Q: A phenylalanine sits in a loop of this target, an MmcQ/YjbR family DNA-binding protein from Clostridia, at a site that also holds prolines, other aromatic rings and lysines. These are the two chains.

Target: MTVDEIKKYCIDKPMTTEEYPFGDIPICYKLNGKIFAQLYPKSDRYMITLKCSPQEGEFYRTAFPSIVVRGYHCPPVQQPYWNTVYLDNFPDNELKVMIDMAYDLVFKSFSKKVQEKLLKTIGNI

Starting minibinder: QYYLSEEEKREFIKNTANYLVEKYGMSYEDAKGIALFVYEISKGDPEKAEEFADYIYEEDYKEYLNQ

Modelled complex:
């Protein structure tokens, strides 16, 4: 996937915002105030940091050694819940799956009341 | 990617981590992790350090405190 294709795939997730809280990089993709993806789109650091479950994170780090690694500069308490993916030649289908799972994990992290409110908003768009 | 000298980088990270520990009471290990990230994304600019550190705490880190 190209940078523009990755950006489009993230922003096309329902109610997702694209934000630049640090002016340049990373580009943050959020659902309801929570980050699910951090994109580093430049060739000198071409990677994306994605929310994961501990089990998903271990699976992908094992399946793609040296390509899927622990989240870029994540503090120890966050380490189980974030992977960084080096994007050079990473398979498009696997990247889409990981972005989908990141978004879904953030969605499921909200209370049931918040999830229902979000679903009603998505249904009215 | 050489924003500061090694001595200046160490001082940046120490100051940013100590700011986080003092303000939020987090472990130094977690604060150092955030400070390393802040160093990279601010390109070593000390005027951005506290603002970026606060953003990461509020918008990312604090949800993990009650795990």
């Amino acid at each position: 996937m190209t940078v523009d294709e990755i950006k489009k795939y993230c922003i096309d997730k329902p109610m997702t915002t694209e934000e630049y809280p640090f002016g340049d990089i990373p580009i943050c993709y959020k659902l309801n105030g929570k980050i699910f993806a951090q994109l580093y789109p430049k060739s000198d650091r071409y990677m994306i940091t994605l929310k994961c479950s501990p089990q998903e994170g271990e699976f992908y780090r094992t399946a793609f050694p040296s390509i899927v690694v622990r989240g870029y500069h994540c503090p120890p308490v966050q380490q189980p819940y974030w992977n960084t993916v080096y994007l050079d030649n990473f398979p498009d289908n696997e990247l889409k799956v990981m972005i989908d799972m990141a978004y879904d994990l953030v969605f499921k992290s909200f209370s049931k009341k918040v999830q229902e409110k979000l679903l009603k908003t998505i249904g009215n768009i | 990617q050489y924003y500061l000298s090694e001595e200046e980088k160490r001082e940046f990270i120490k100051n940013t981590a100590n700011y986080l520990v003092e303000k939020y009471g987090m472990s130094y290990e977690d604060a150092k992790g955030i400070a390393l990230f802040v160093y990279e994304i601010s390109k070593g600019d000390p005027e951005k350090a506290e603002e970026f550190a606060d953003y990461i705490y509020e918008e990312d880190y604090k949800e993990y405190l009650n795990q």

How do they meet?

A: The binder's second and third helices face that residue, target Phe22, and the target stretch from Tyr72 to Trp82. All the structures and outcomes here are computed predictions, and none has been checked by experiment.

Q: The first trial is F37Y, in the binder's second helix, where Phe37 rests against target Pro26, Tyr72 and His73. What happens?

A: It comes out behind the starting design in the prediction. Tyr37 hydrogen-bonds to target Gln38 and Tyr40 but leaves Pro26. The new bonds may not repay the cost of taking a hydroxyl out of water and shifting the ring.

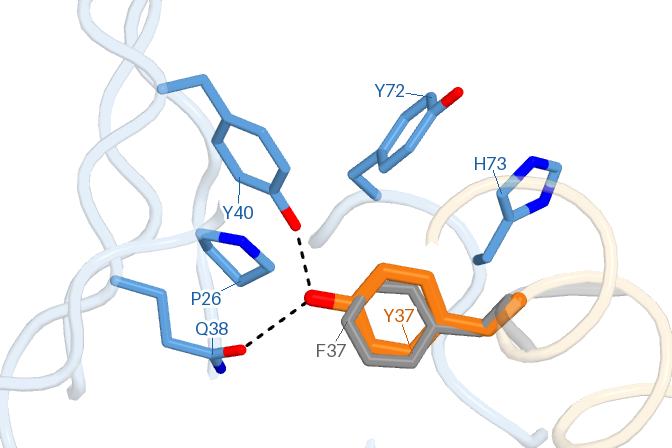
F37Y beside target Pro26, Gln38, Tyr40, Tyr72 and His73, with the old side chain gray, the new one orange and target residues blue. The close-ups each come from a single predicted structure, whose polar contacts are dashed; a bond that most other predictions lack is treated as absent in the text.

Q: What about E22K with L36E? Binder Glu22, in the first helix, has no steady target contact, while Leu36, in the second, touches target His73.

A: The pair comes out ahead and becomes the running best. Lys22 makes no lasting contact either, and Glu36 still lies against target His73. Glutamate may suit that polar neighbor, or the changed charges may help the binder's helices, but neither substitution can be credited alone.

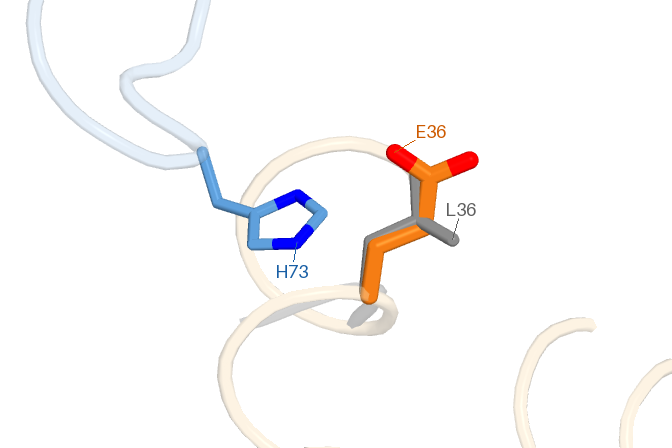
L36E beside target His73.

Q: Binder Phe52, in the third helix, packs against target Phe22. How does F52S fare?

A: It falls far behind the running best. Ser52 still touches target Phe22, but a small polar group probably covers that ring much less well than another ring does.

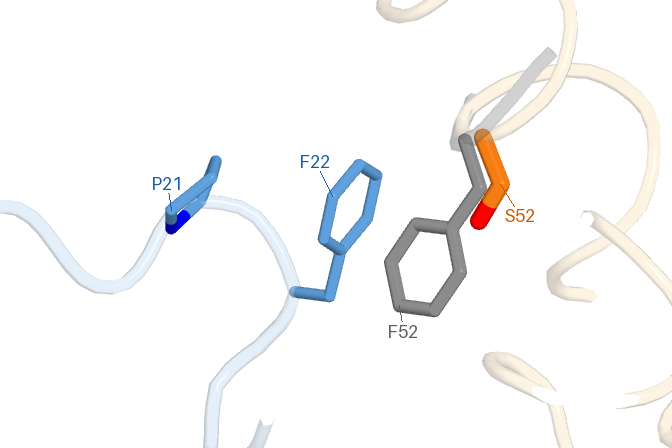
F52S with target Pro21 and Phe22.

Q: Suppose F37Y is made on the running best, where Phe37 still meets target Pro26, Tyr72 and His73?

A: Again the prediction puts it behind. Tyr37 bonds to target Gln38 and Tyr40 and gives up Pro26, while binder Asp30 loses target Val77 and binder Glu36 loses target His73. Accommodating the hydroxyl seems to disturb the second helix's fit.

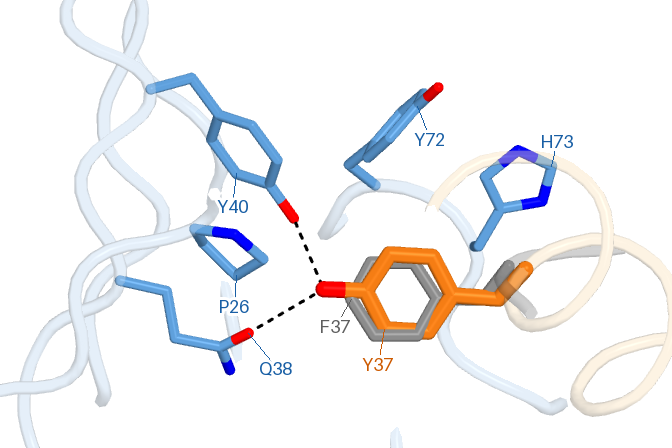
F37Y among target Pro26, Gln38, Tyr40, Tyr72 and His73.

Q: And F52W with E63H? Both are in the third helix, Phe52 against target Phe22 and Glu63 in a salt bridge with target Lys51.

A: Together they come out behind. Trp52 keeps target Phe22, which binder Phe37 now also reaches, and His63 lies against target Lys34 with the salt bridge gone. The lost charge pair or the bulkier ring could be responsible.

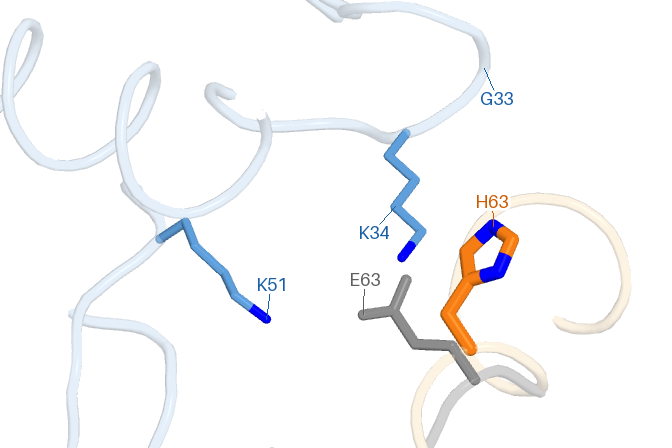
E63H near target Gly33, Lys34 and Lys51.

Q: Asp60, in the binder's third helix, hydrogen-bonds to target Gln78. What does D60T do?

A: It comes out about level, so Asp60 stays. Thr60 bonds to target Gln78 through both side chain and backbone, which suggests that the negative charge is dispensable here.

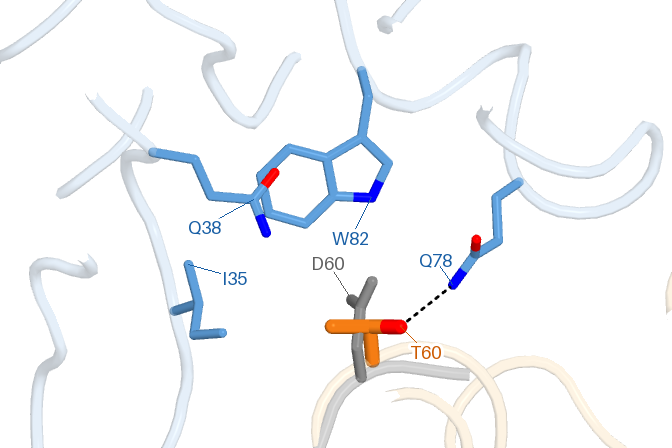
D60T with target Ile35, Gln38, Gln78 and Trp82.

Q: On the same helix, Tyr55 lies against target Pro21 and Phe22 and hydrogen-bonds to target Lys30. What about Y55Q?

A: That substitution lands behind the running best. Gln55 touches both loop residues and bonds to the backbone of target Pro21, but the bond to Lys30 is lost. A flexible amide probably also offers the loop less nonpolar surface than a ring.

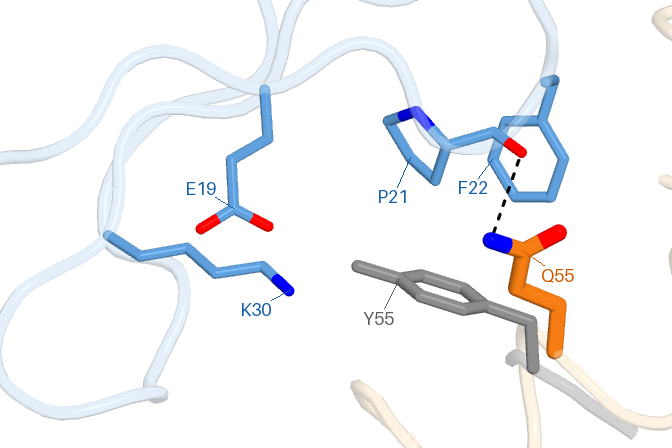
Y55Q beside target Glu19, Pro21, Phe22 and Lys30.

Q: Another trial combines F37Y and I56A. Binder Phe37 meets target Pro26, Tyr72 and His73, and Ile56, in the third helix, meets target Phe22. Where does that land?

A: Far behind in the prediction. Ala56 has no steady contact, while Tyr37 touches target Phe22, Tyr72 and His73 and bonds to Gln38. The setback exceeds that of F37Y alone, so the loss of isoleucine's packing probably adds to it.

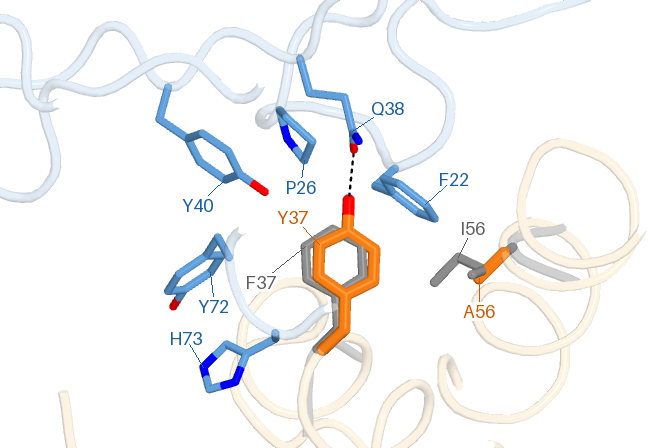
F37Y and I56A with target residues including Phe22, Gln38, Tyr72 and His73.

Q: What if F37W replaces that same ring alongside E40A? Binder Glu40, in the second helix, forms a salt bridge with target Arg45 and touches Tyr72.

A: The result is roughly a tie, and neither is carried forward. Trp37 contacts target Gln38, Tyr72 and His73 and bonds to target Tyr40, while Ala40 keeps only Tyr72. Both substitutions may be tolerated, or a gain from one may offset a loss from the other.

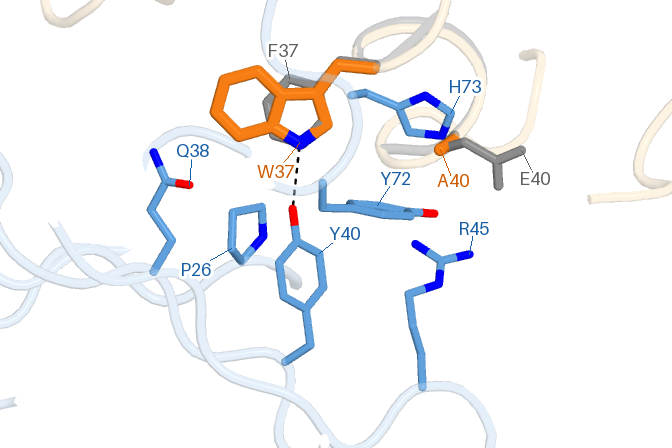
F37W and E40A with target residues including Tyr40, Arg45, Tyr72 and His73.

Q: Back at binder Asp60 and its hydrogen bond to target Gln78, how does D60N compare?

A: It finishes about even, leaving the running best unchanged. Asn60 only grazes target Ile35, Gln38, Gln78 and Trp82, so even the hydrogen bond appears to matter little.

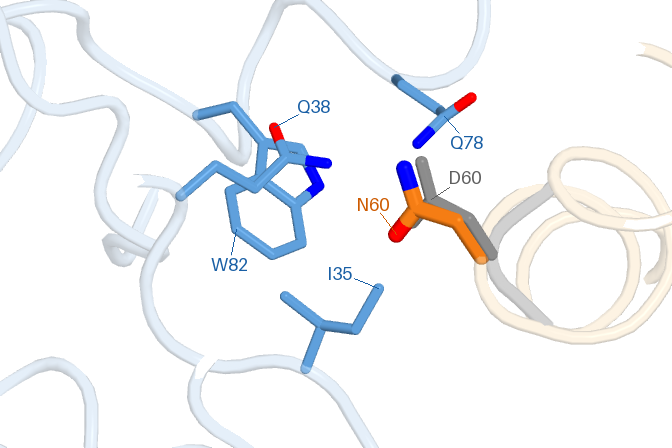
D60N near target Ile35, Gln38, Gln78 and Trp82.

Q: And E36S with Y61S? Binder Glu36 touches target His73, and Tyr61, in the third helix, covers target Pro75 and Val77.

A: This pair comes out far behind. The binder cannot be placed reliably, so there are no new contacts to read. Losing the ring over two nonpolar residues is a plausible cause, though E36S may contribute.

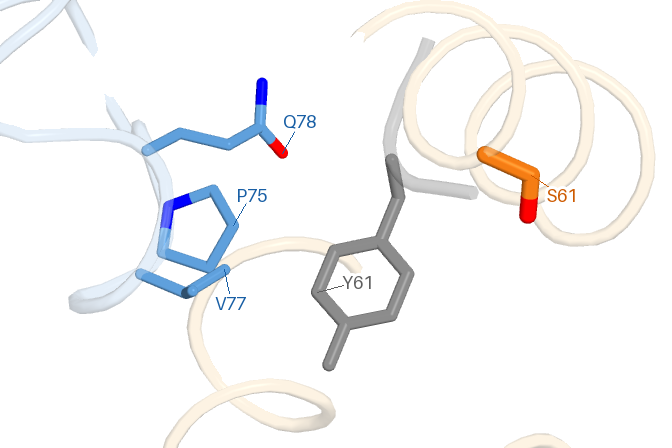
Y61S, with the variant laid onto the earlier design's pose, near target Pro75, Val77 and Gln78.

Q: How about Y55M, at the tyrosine that touches target Pro21 and Phe22 and bonds to Lys30?

A: The prediction places it behind. Met55 keeps both loop contacts but makes no bond to target Lys30. Since glutamine also falls short, this position seems to favor a ring and a hydroxyl together.

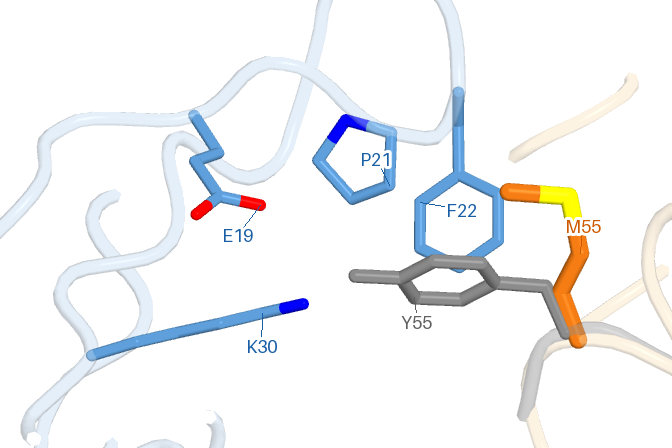
Y55M beside target Glu19, Pro21, Phe22 and Lys30.

Q: What comes of F52I with E63G, replacing the ring against target Phe22 and the salt bridge partner of target Lys51?

A: They drop far behind, and the prediction settles on no trustworthy arrangement of the complex. Isoleucine may fit poorly where the ring sits, and glycine both removes a charge and tends to loosen helices, but their shares cannot be separated.

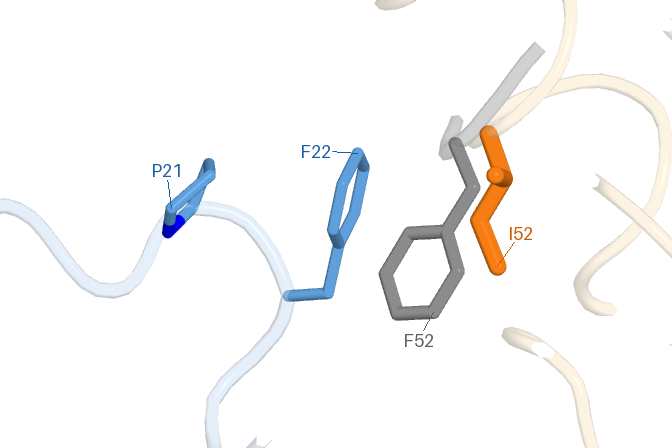
F52I with target Pro21 and Phe22.

Q: Consider I41V with Y64E. Ile41, in the second helix, touches target Phe22 and Pro26. Tyr64, in the third, nestles among target Val77, Gln78, Tyr81 and Trp82, hydrogen-bonding to Lys51 and Trp82.

A: That design ends up far behind the running best. Val41 keeps only target Phe22, Glu64 merely brushes target Gln78, and several other contacts disappear. Emptying the tyrosine's niche looks the likelier cause, although this trial does not isolate it.

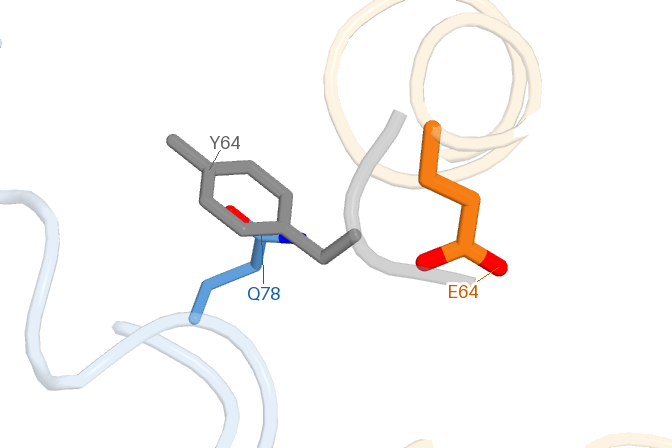
Y64E, with the old binder laid onto the new pose, beside target Gln78.

Q: Binder Gly33, in the second helix, only skims target His73. What does G33A do?

A: It comes out ahead in the prediction and joins E22K and L36E in the running best. Ala33 packs against target Pro75. Its methyl group probably fills a small gap, and alanine also favors a helix more than glycine does.

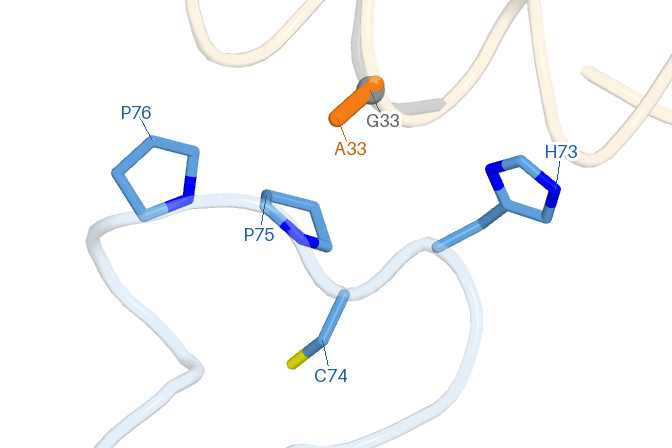
G33A beside target His73, Cys74, Pro75 and Pro76.

Q: And Y64N on that design? Binder Tyr64 still bonds to target Lys51 and Trp82 and lies among Val77, Gln78 and Tyr81.

A: It comes out far behind. Asn64 keeps a bond to target Lys51 and touches Gln78, but loses the rest. Binder Asp60 and Glu63 also lose their links to target Gln78 and Lys51, respectively. A small polar group apparently cannot stand in for the ring's broad packing.

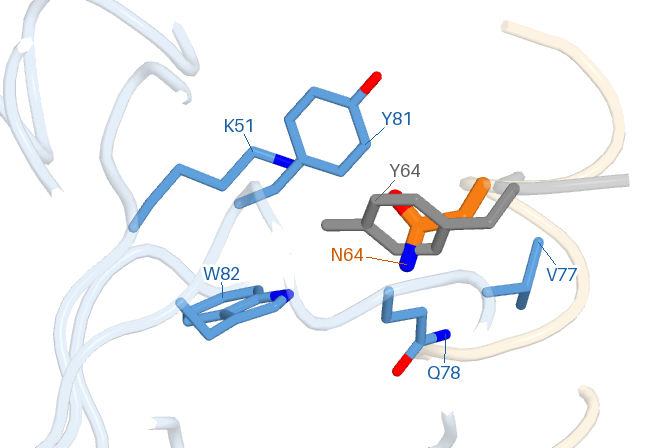
Y64N among target Lys51, Val77, Gln78, Tyr81 and Trp82.

Q: Which design is best overall?

A: The one carrying E22K, G33A and L36E. It comes out far ahead of the start in the prediction, with a confidently modelled interface.

Its sequence: QYYLSEEEKREFIKNTANYLVKKYGMSYEDAKAIAEFVYEISKGDPEKAEEFADYIYEEDYKEYLNQ

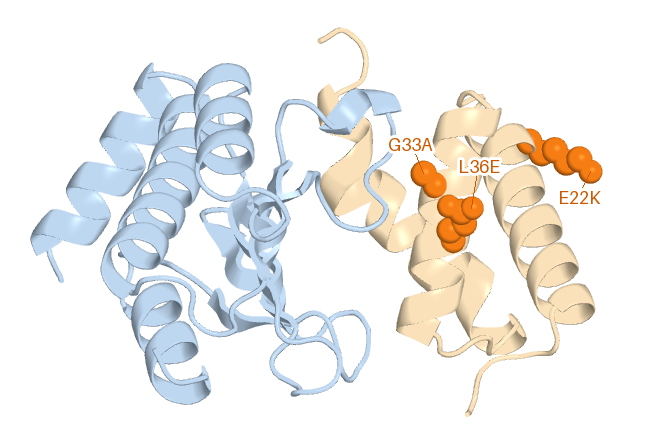
The final complex, with the target pale blue, the binder pale orange and the side chains changed by E22K, G33A and L36E as orange spheres.

Q: So what does this target want from a binder?

A: The predictions favor large nonpolar side chains around target Phe22, notably binder Phe52 and probably Ile56, with Tyr55 also reaching target Lys30. They favor binder Tyr64 in the niche by target Trp82, Phe37 against target Tyr72 and His73, and Ala33, probably with Tyr61, over target Pro75.

Among the binder's polar positions, Lys22 and Glu36 are favored as a pair, Glu63 may be worth keeping opposite target Lys51, and position 60 accepts aspartate, threonine or asparagine. The predictions argue against tyrosine at binder position 37 and against trading the rings at 52, 55 or 64 for smaller side chains, even ones that offer a hydrogen bond.